The target is the periplasmic mercury ion-binding protein.

Target sequence: MKKLFAALALAAVAPAWAAMQTVTLSVPGMTCETCPITVKHALSKVDGVSKTEVSFEKRQAVVTFDDAKTSVQKLIKATEDAGYPSSVKH

Starting minibinder sequence: SKEETLRRAKRFAREAKREAGKYSPELYRMLERVQRKLDALENATEDEVMLIYLFARDILRMFRMPEPDLKAIRANIEALTDAIDAAQ

Predicted starting complex, target first:
Amino acid sequence: MKKLFAALALAAVAPAWAAMQTVTLSVPGMTCETCPITVKHALSKVDGVSKTEVSFEKRQAVVTFDDAKTSVQKLIKATEDAGYPSSVKH
Amino acid sequence: SKEETLRRAKRFAREAKREAGKYSPELYRMLERVQRKLDALENATEDEVMLIYLFARDILRMFRMPEPDLKAIRANIEALTDAIDAAQ
Repeated sequence: MKKLFAALALAAVAPAWAAMQTVTLSVPGMTCETCPITVKHALSKVDGVSKTEVSFEKRQAVVTFDDAKTSVQKLIKATEDAGYPSSVKH
Repeated sequence: SKEETLRRAKRFAREAKREAGKYSPELYRMLERVQRKLDALENATEDEVMLIYLFARDILRMFRMPEPDLKAIRANIEALTDAIDAAQ
């Protein structure tokens, strides 16, 4: 029984890079020159986000994240809380 | 010039602080901090000063829209604060 507790602690580390996901968010409210910078700032502060690419021209944010630490729903909430409602682009 | 651009940024931040007083004590205090940080800013690059200027201008424009979006304004003030901190 003591051996199982140690194994569980070690197993939590191994698959972190395999859990990385990428989502494209539509962010139509990016209508000002600094709006893309603010959206990137808001998304980059979410724990588990490793890369944020924002396109003002396309009104989109492409976010790479660790799905063990965060989720698309939390990313959408982060942009909503910053005043830039977003949705998943299909 | 960089010096003129920074002067304009400081003016916009002061005007934005006055607008914030109409809506939110929190936003007002955030812009007071921005103002102190800008007054202490030395050695910022031309690119850093231009970014700070654009934020200050855009924040003021957002306050002056018919129905200001205070969430978006707060997020932009936070981004401006971080831009000033990075320039030090």

All structures and binding outcomes here are computed predictions, and none has been measured.

For K71->M, in binder helix 4, the predicted outcome is a loss of affinity. The lysine only grazes target D81, whereas methionine packs against it. The substitution also removes a positive charge beside an acidic residue, which may cost more than the packing returns. The starting design remains the parent sequence.

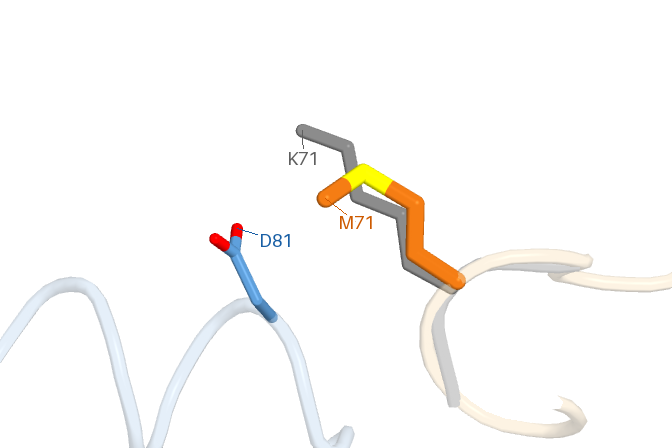
K71->M beside target D81, with the old binder laid onto the new pose, the old side chain in gray, the new one in orange and the target in blue. Dashes in these pictures mark polar contacts in a single prediction; the text counts only contacts that most of the models share.

With A75->P in helix 4, the binder is expected to underperform the parent sequence by a wide margin. Alanine rests against target A82, while the proline variant cannot be placed reliably on the target. Proline lacks a backbone amide hydrogen and may distort the helix. Alanine stays.

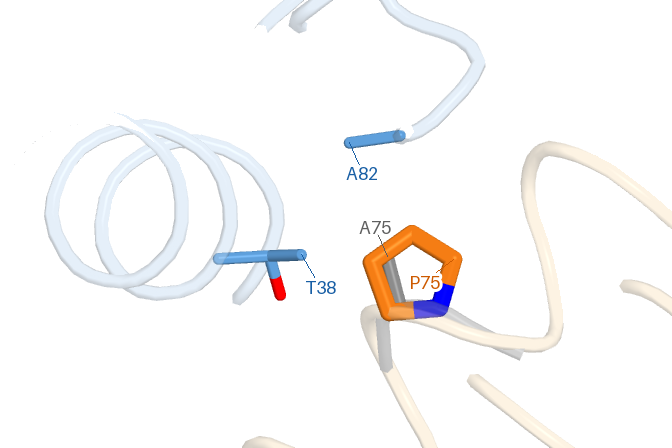
A75->P with target T38 and A82, the variant laid onto the earlier design's pose.

The A75->L variant's predicted engagement with the target fades sharply. Again, no dependable binding arrangement emerges. Leucine is comfortable in helices, so the likelier problem here is size: the space against target A82 may fit a methyl group and little more. The substitution is dropped.

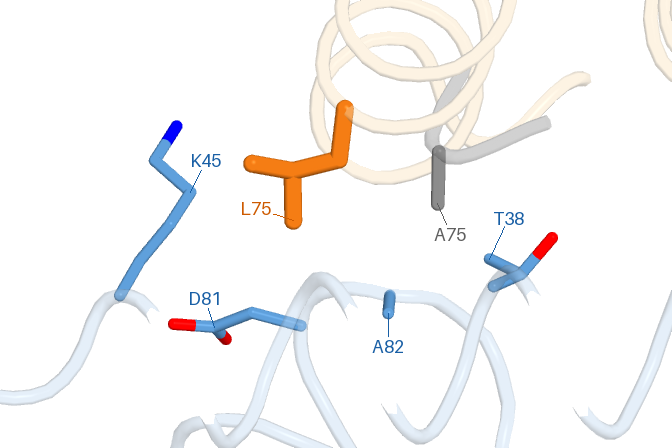
A75->L with target T38, K45, D81 and A82.

For F63->L, in helix 3, the computed binding outlook is strongly positive. Neither side chain makes a lasting contact with the target, so direct contacts do not explain the gain, although a change in the binder's own packing is possible. L63 joins the parent sequence.

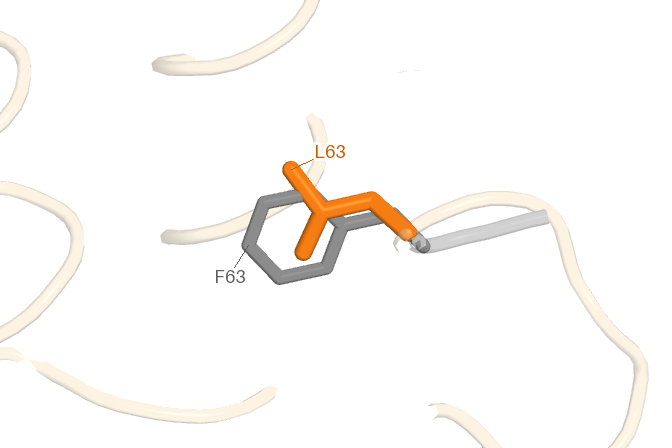
F63->L, with no target residue near enough to draw.

For A79->L, in helix 4, the prediction is a large loss of affinity. Alanine lies against target H41. Leucine keeps that contact and also reaches target T38, but binder D82 loses its hydrogen bond to H41. The added bulk may disturb a close fit around the histidine, and A79 is retained.

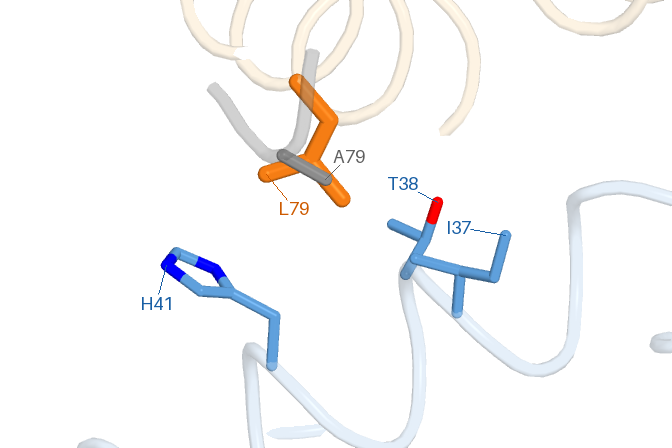
A79->L with target I37, T38 and H41.

With Q35->E in helix 2, the binder is expected to track the parent sequence closely. Neither glutamine nor glutamate touches the target consistently, which may be why the added charge matters so little. The parent sequence keeps Q35.

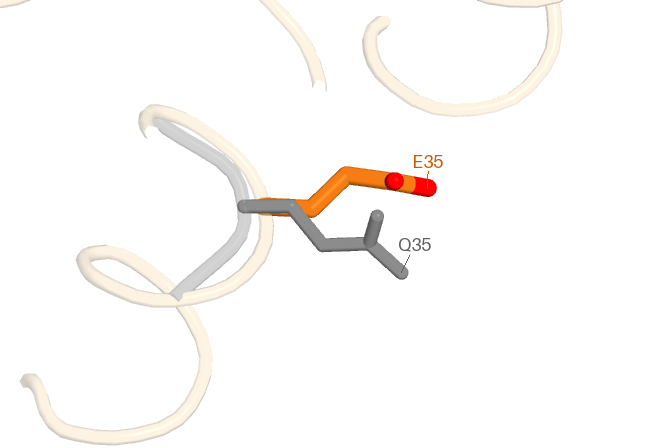
Q35->E, with no target residue within drawing range.

The A79->H variant's modelled engagement falls steeply. The alanine contact with target H41 gives way to a complex too uncertain to interpret. As with leucine, the larger side chain may simply lack room, and it is not adopted.

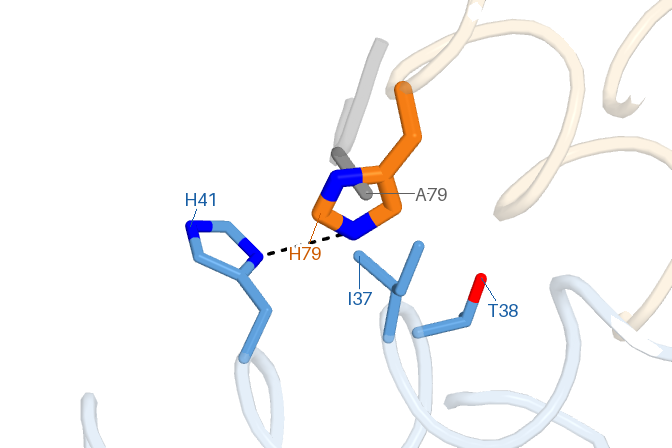
A79->H with target I37, T38 and H41.

For R57->E in helix 3 together with E78->R in helix 4, the predicted binding outlook is strongly negative. In the parent sequence, R57 forms a salt bridge with target E33, and E78 forms one with target K45. After the reversals, E57 has no stable target contact and R78 only brushes target H41 and K45.

Elsewhere, binder D58 loses its hydrogen bond to the target T34 backbone, and target Y84 loses both its packing with binder A72 and its hydrogen bond with binder N76. Binder L51 gains contact with target I37, while binder K71 comes near the like-charged target K77. Lost charge complementarity is a plausible cause, but the cost cannot be assigned to either substitution alone. Both are discarded.

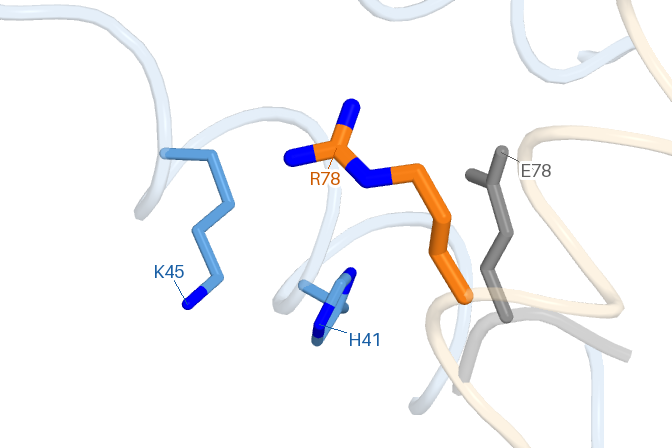
E78->R with target H41 and K45.

For K71->S, the computed outcome is a large drop in affinity. Lysine skims target residues E80 through G83, whereas serine hydrogen-bonds to the backbone of target D81. The surrounding changes match those of the charge-reversal variant, including the lost contacts with target Y84 and the T34 backbone. The new bond apparently cannot pay for that rearrangement. Methionine and serine both remove the positive charge, which may be useful beside this acidic stretch, and K71 stays.

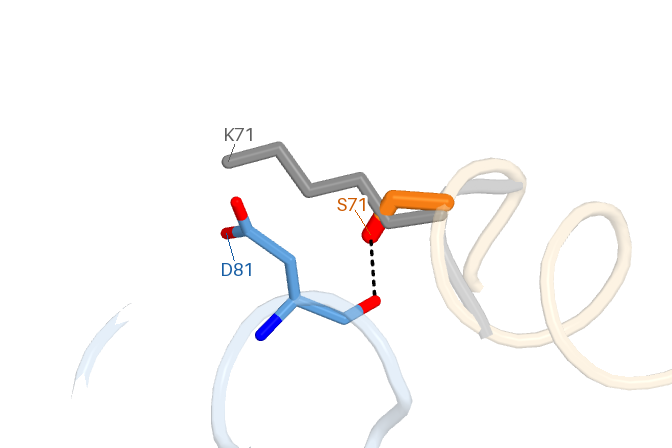
K71->S with target D81, the old binder laid onto the new pose.

With F55->E in helix 3 and R74->K in helix 4, the binder is predicted to fall far short of the parent sequence. Phenylalanine covers target T34 and I37, but glutamate reaches only T34. Binder L54 also loses its packing against target E33, while binder A72 gains contact with target G83. Neither residue at binder position 74 holds a target contact. Placing a charge beside the nonpolar I37 is the more obvious suspect, though the pair does not isolate it. Neither substitution is kept.

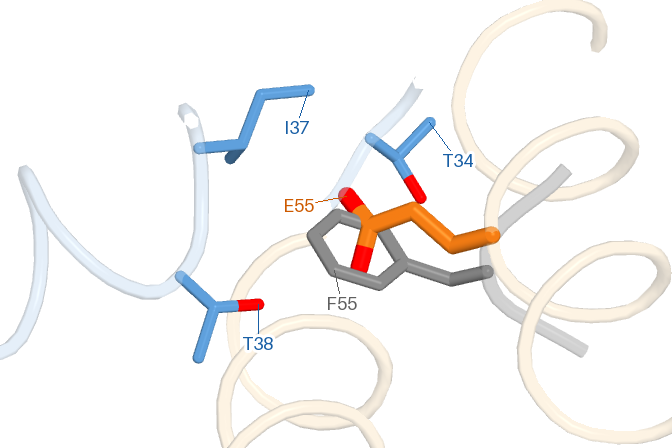
F55->E with target T34, I37 and T38.

The L54->N variant's engagement is expected to weaken greatly. This helix 3 leucine packs against target E33, and asparagine hydrogen-bonds to it instead. The wider changes seen with K71->S recur, including the loss of contacts with target Y84 and the T34 backbone. Their appearance after such different substitutions suggests a shared shift in how the binder sits. L54 is retained.

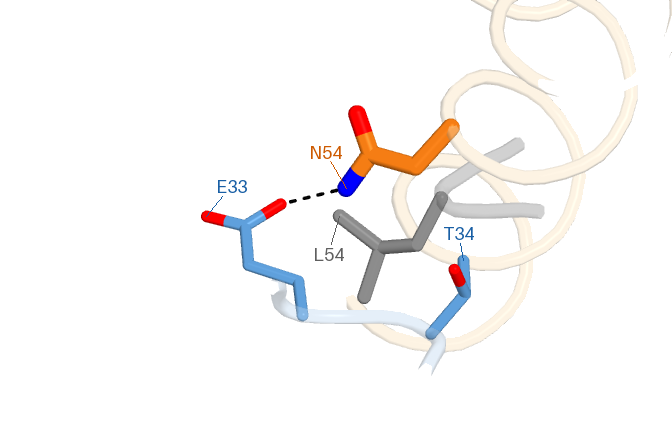
L54->N with target E33 and T34.

For A79->K, the modelled binding outlook is very poor. Alanine fits against target H41, whereas the lysine variant finds no reliable placement. Nonpolar, aromatic and charged replacements all fare badly here, pointing to size as the common problem. The parent sequence is unchanged.

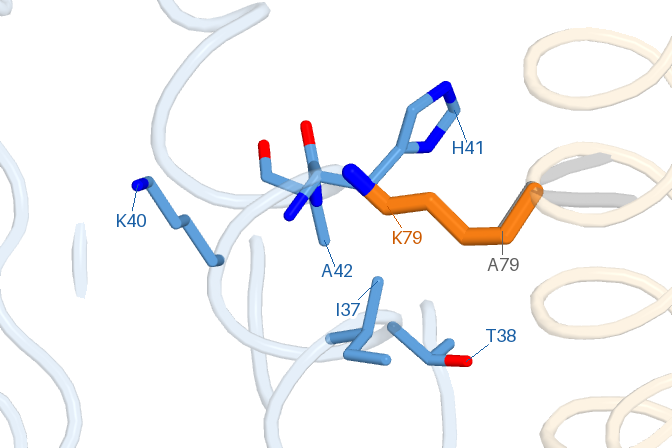
A79->K with target I37, T38, K40, H41 and A42, the variant laid onto the earlier design's pose.

For D69->N, in the loop before helix 4, the predicted outcome is a large gain of affinity. Aspartate makes only glancing contact with target G83. Asparagine hydrogen-bonds to that residue's backbone, and binder A72 now packs against G83 as well. The amide is similar in size to the carboxylate but is neutral and can donate a hydrogen bond, which probably suits an exposed backbone better. N69 is carried forward with L63.

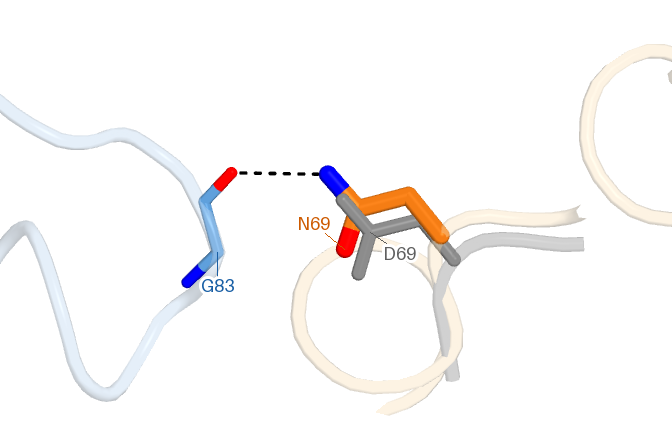
D69->N with target G83.

With A72->T and E78->D, both in helix 4, the binder is expected to trail the parent sequence badly. Threonine keeps alanine's contact with target Y84 and trades packing against target G83 for a hydrogen bond to its backbone, while binder N69 loses its own bond there. D78 gives up the salt bridge to target K45 and scarcely reaches target H41, suggesting that this bridge needs length as well as charge. Either substitution could account for the result, and both are dropped.

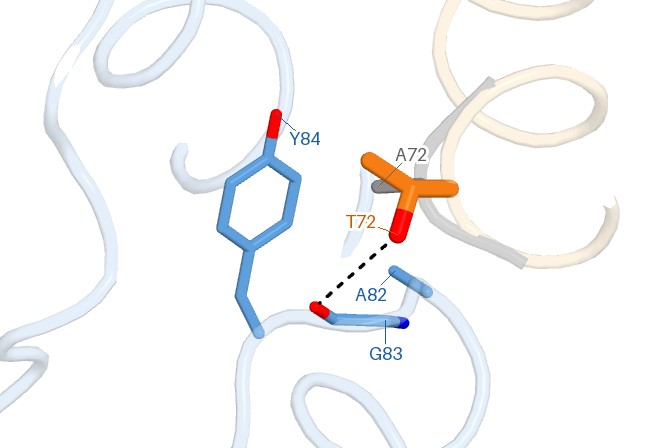
A72->T with target A82, G83 and Y84.

The N69->V variant's computed engagement declines steeply. Valine has no polar side-chain group, and the hydrogen bond to the target G83 backbone gives way to a faint contact. Since valine is also neutral, asparagine's advantage over aspartate probably involves that bond and goes beyond removing a charge. N69 stays.

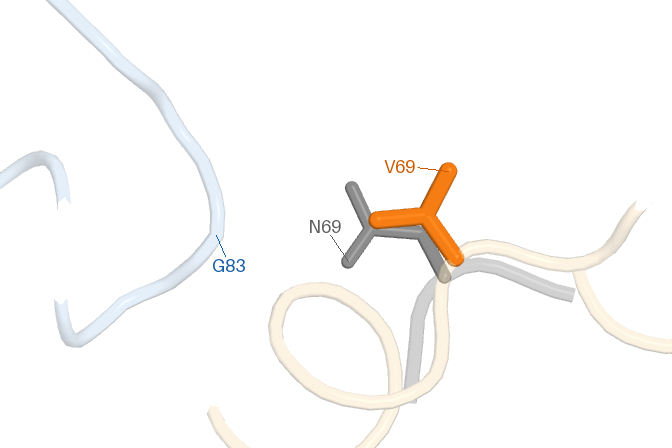
N69->V with target G83.

For A72->R with N76->H, both in helix 4, the predicted binding outlook is positive. Arginine preserves the packing against target Y84 and hydrogen-bonds to the backbones of target G29 and G83, spanning two loops. Histidine retains asparagine's hydrogen bonds to target T38 and Y84, adds one to T34, and extends the packing from T38 to T34, C35 and Y84.

In exchange, binder D58 loses a hydrogen bond to the target E33 backbone, and target G83 loses its bond with binder N69 and its packing with binder K71. The broader contacts appear to outweigh these losses, though neither substitution can be credited separately. Both enter the parent sequence.

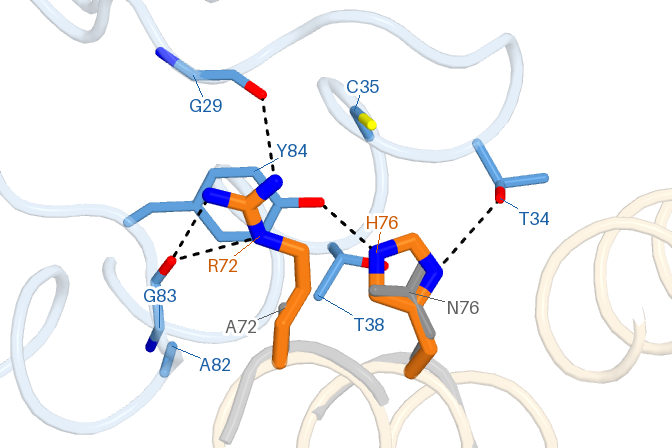
N76->H and A72->R with target G29, T34, C35, T38, A82, G83 and Y84.

For A75->S with H76->E, the prediction is a loss of affinity. Serine keeps the contact with target A82 and adds a hydrogen bond to its backbone. Glutamate preserves the hydrogen bonds to target T34, T38 and Y84, but packs only against T38. Binder M62 and R72 gain packing against target C32 and G29, respectively. The histidine ring's coverage may matter beyond its hydrogen bonds, although the serine or the new charge could also be responsible. Neither substitution is adopted.

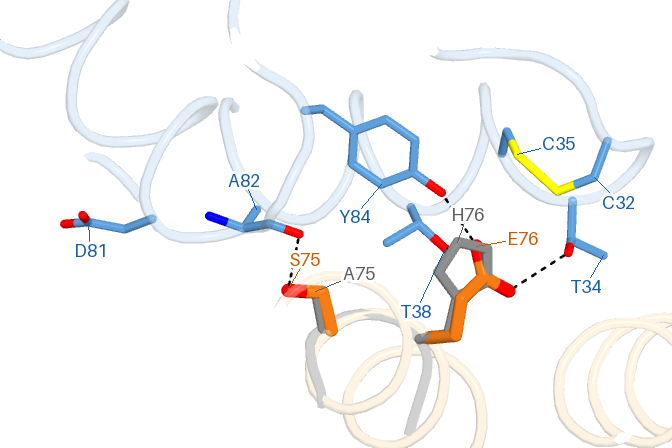
H76->E and A75->S with target C32, T34, C35, T38, D81, A82 and Y84.

The best design overall carries F63->L, D69->N, A72->R and N76->H. It is predicted to bind far better than the starting design, and its interface is modelled with confidence.

Final sequence: SKEETLRRAKRFAREAKREAGKYSPELYRMLERVQRKLDALENATEDEVMLIYLFARDILRMLRMPEPNLKRIRAHIEALTDAIDAAQ

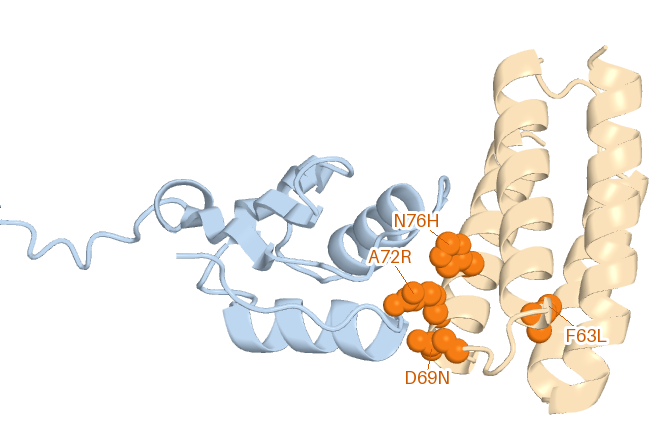
The final complex, with the target in pale blue, the binder in pale orange and the side chains that differ from the start as orange spheres.

Against this target, the predictions favor an interface carried by binder helices 3 and 4. On helix 3, nonpolar L54 lies against target E33, aromatic F55 covers target T34 and I37, and acidic D58 hydrogen-bonds to T34. On helix 4, the favored pairing is a long hydrogen-bond donor at 72, reaching the target G29 and G83 backbones, and a polar ring at 76, nestled among target T34, C35, T38 and Y84. Charged side chains complete the site, with binder R57 meeting target E33, binder E78 meeting target K45, and binder D82 hydrogen-bonding to target H41.

The predictions also favor alanine at binder positions 75 and 79, lysine at 71, leucine at 63 and asparagine at 69. The benefit of L63 remains unexplained, and N69 no longer bonds to target G83 in the final design. They argue against bulk at 75 or 79, proline at 75, and polar replacements for the nonpolar contacts of helix 3. Reversing or shortening the salt-bridge residues also looks unfavorable, though that evidence, like the evidence for F55, comes from paired substitutions. A new hydrogen bond does not by itself predict better binding, so each needs weighing against the packing and neighboring contacts it displaces.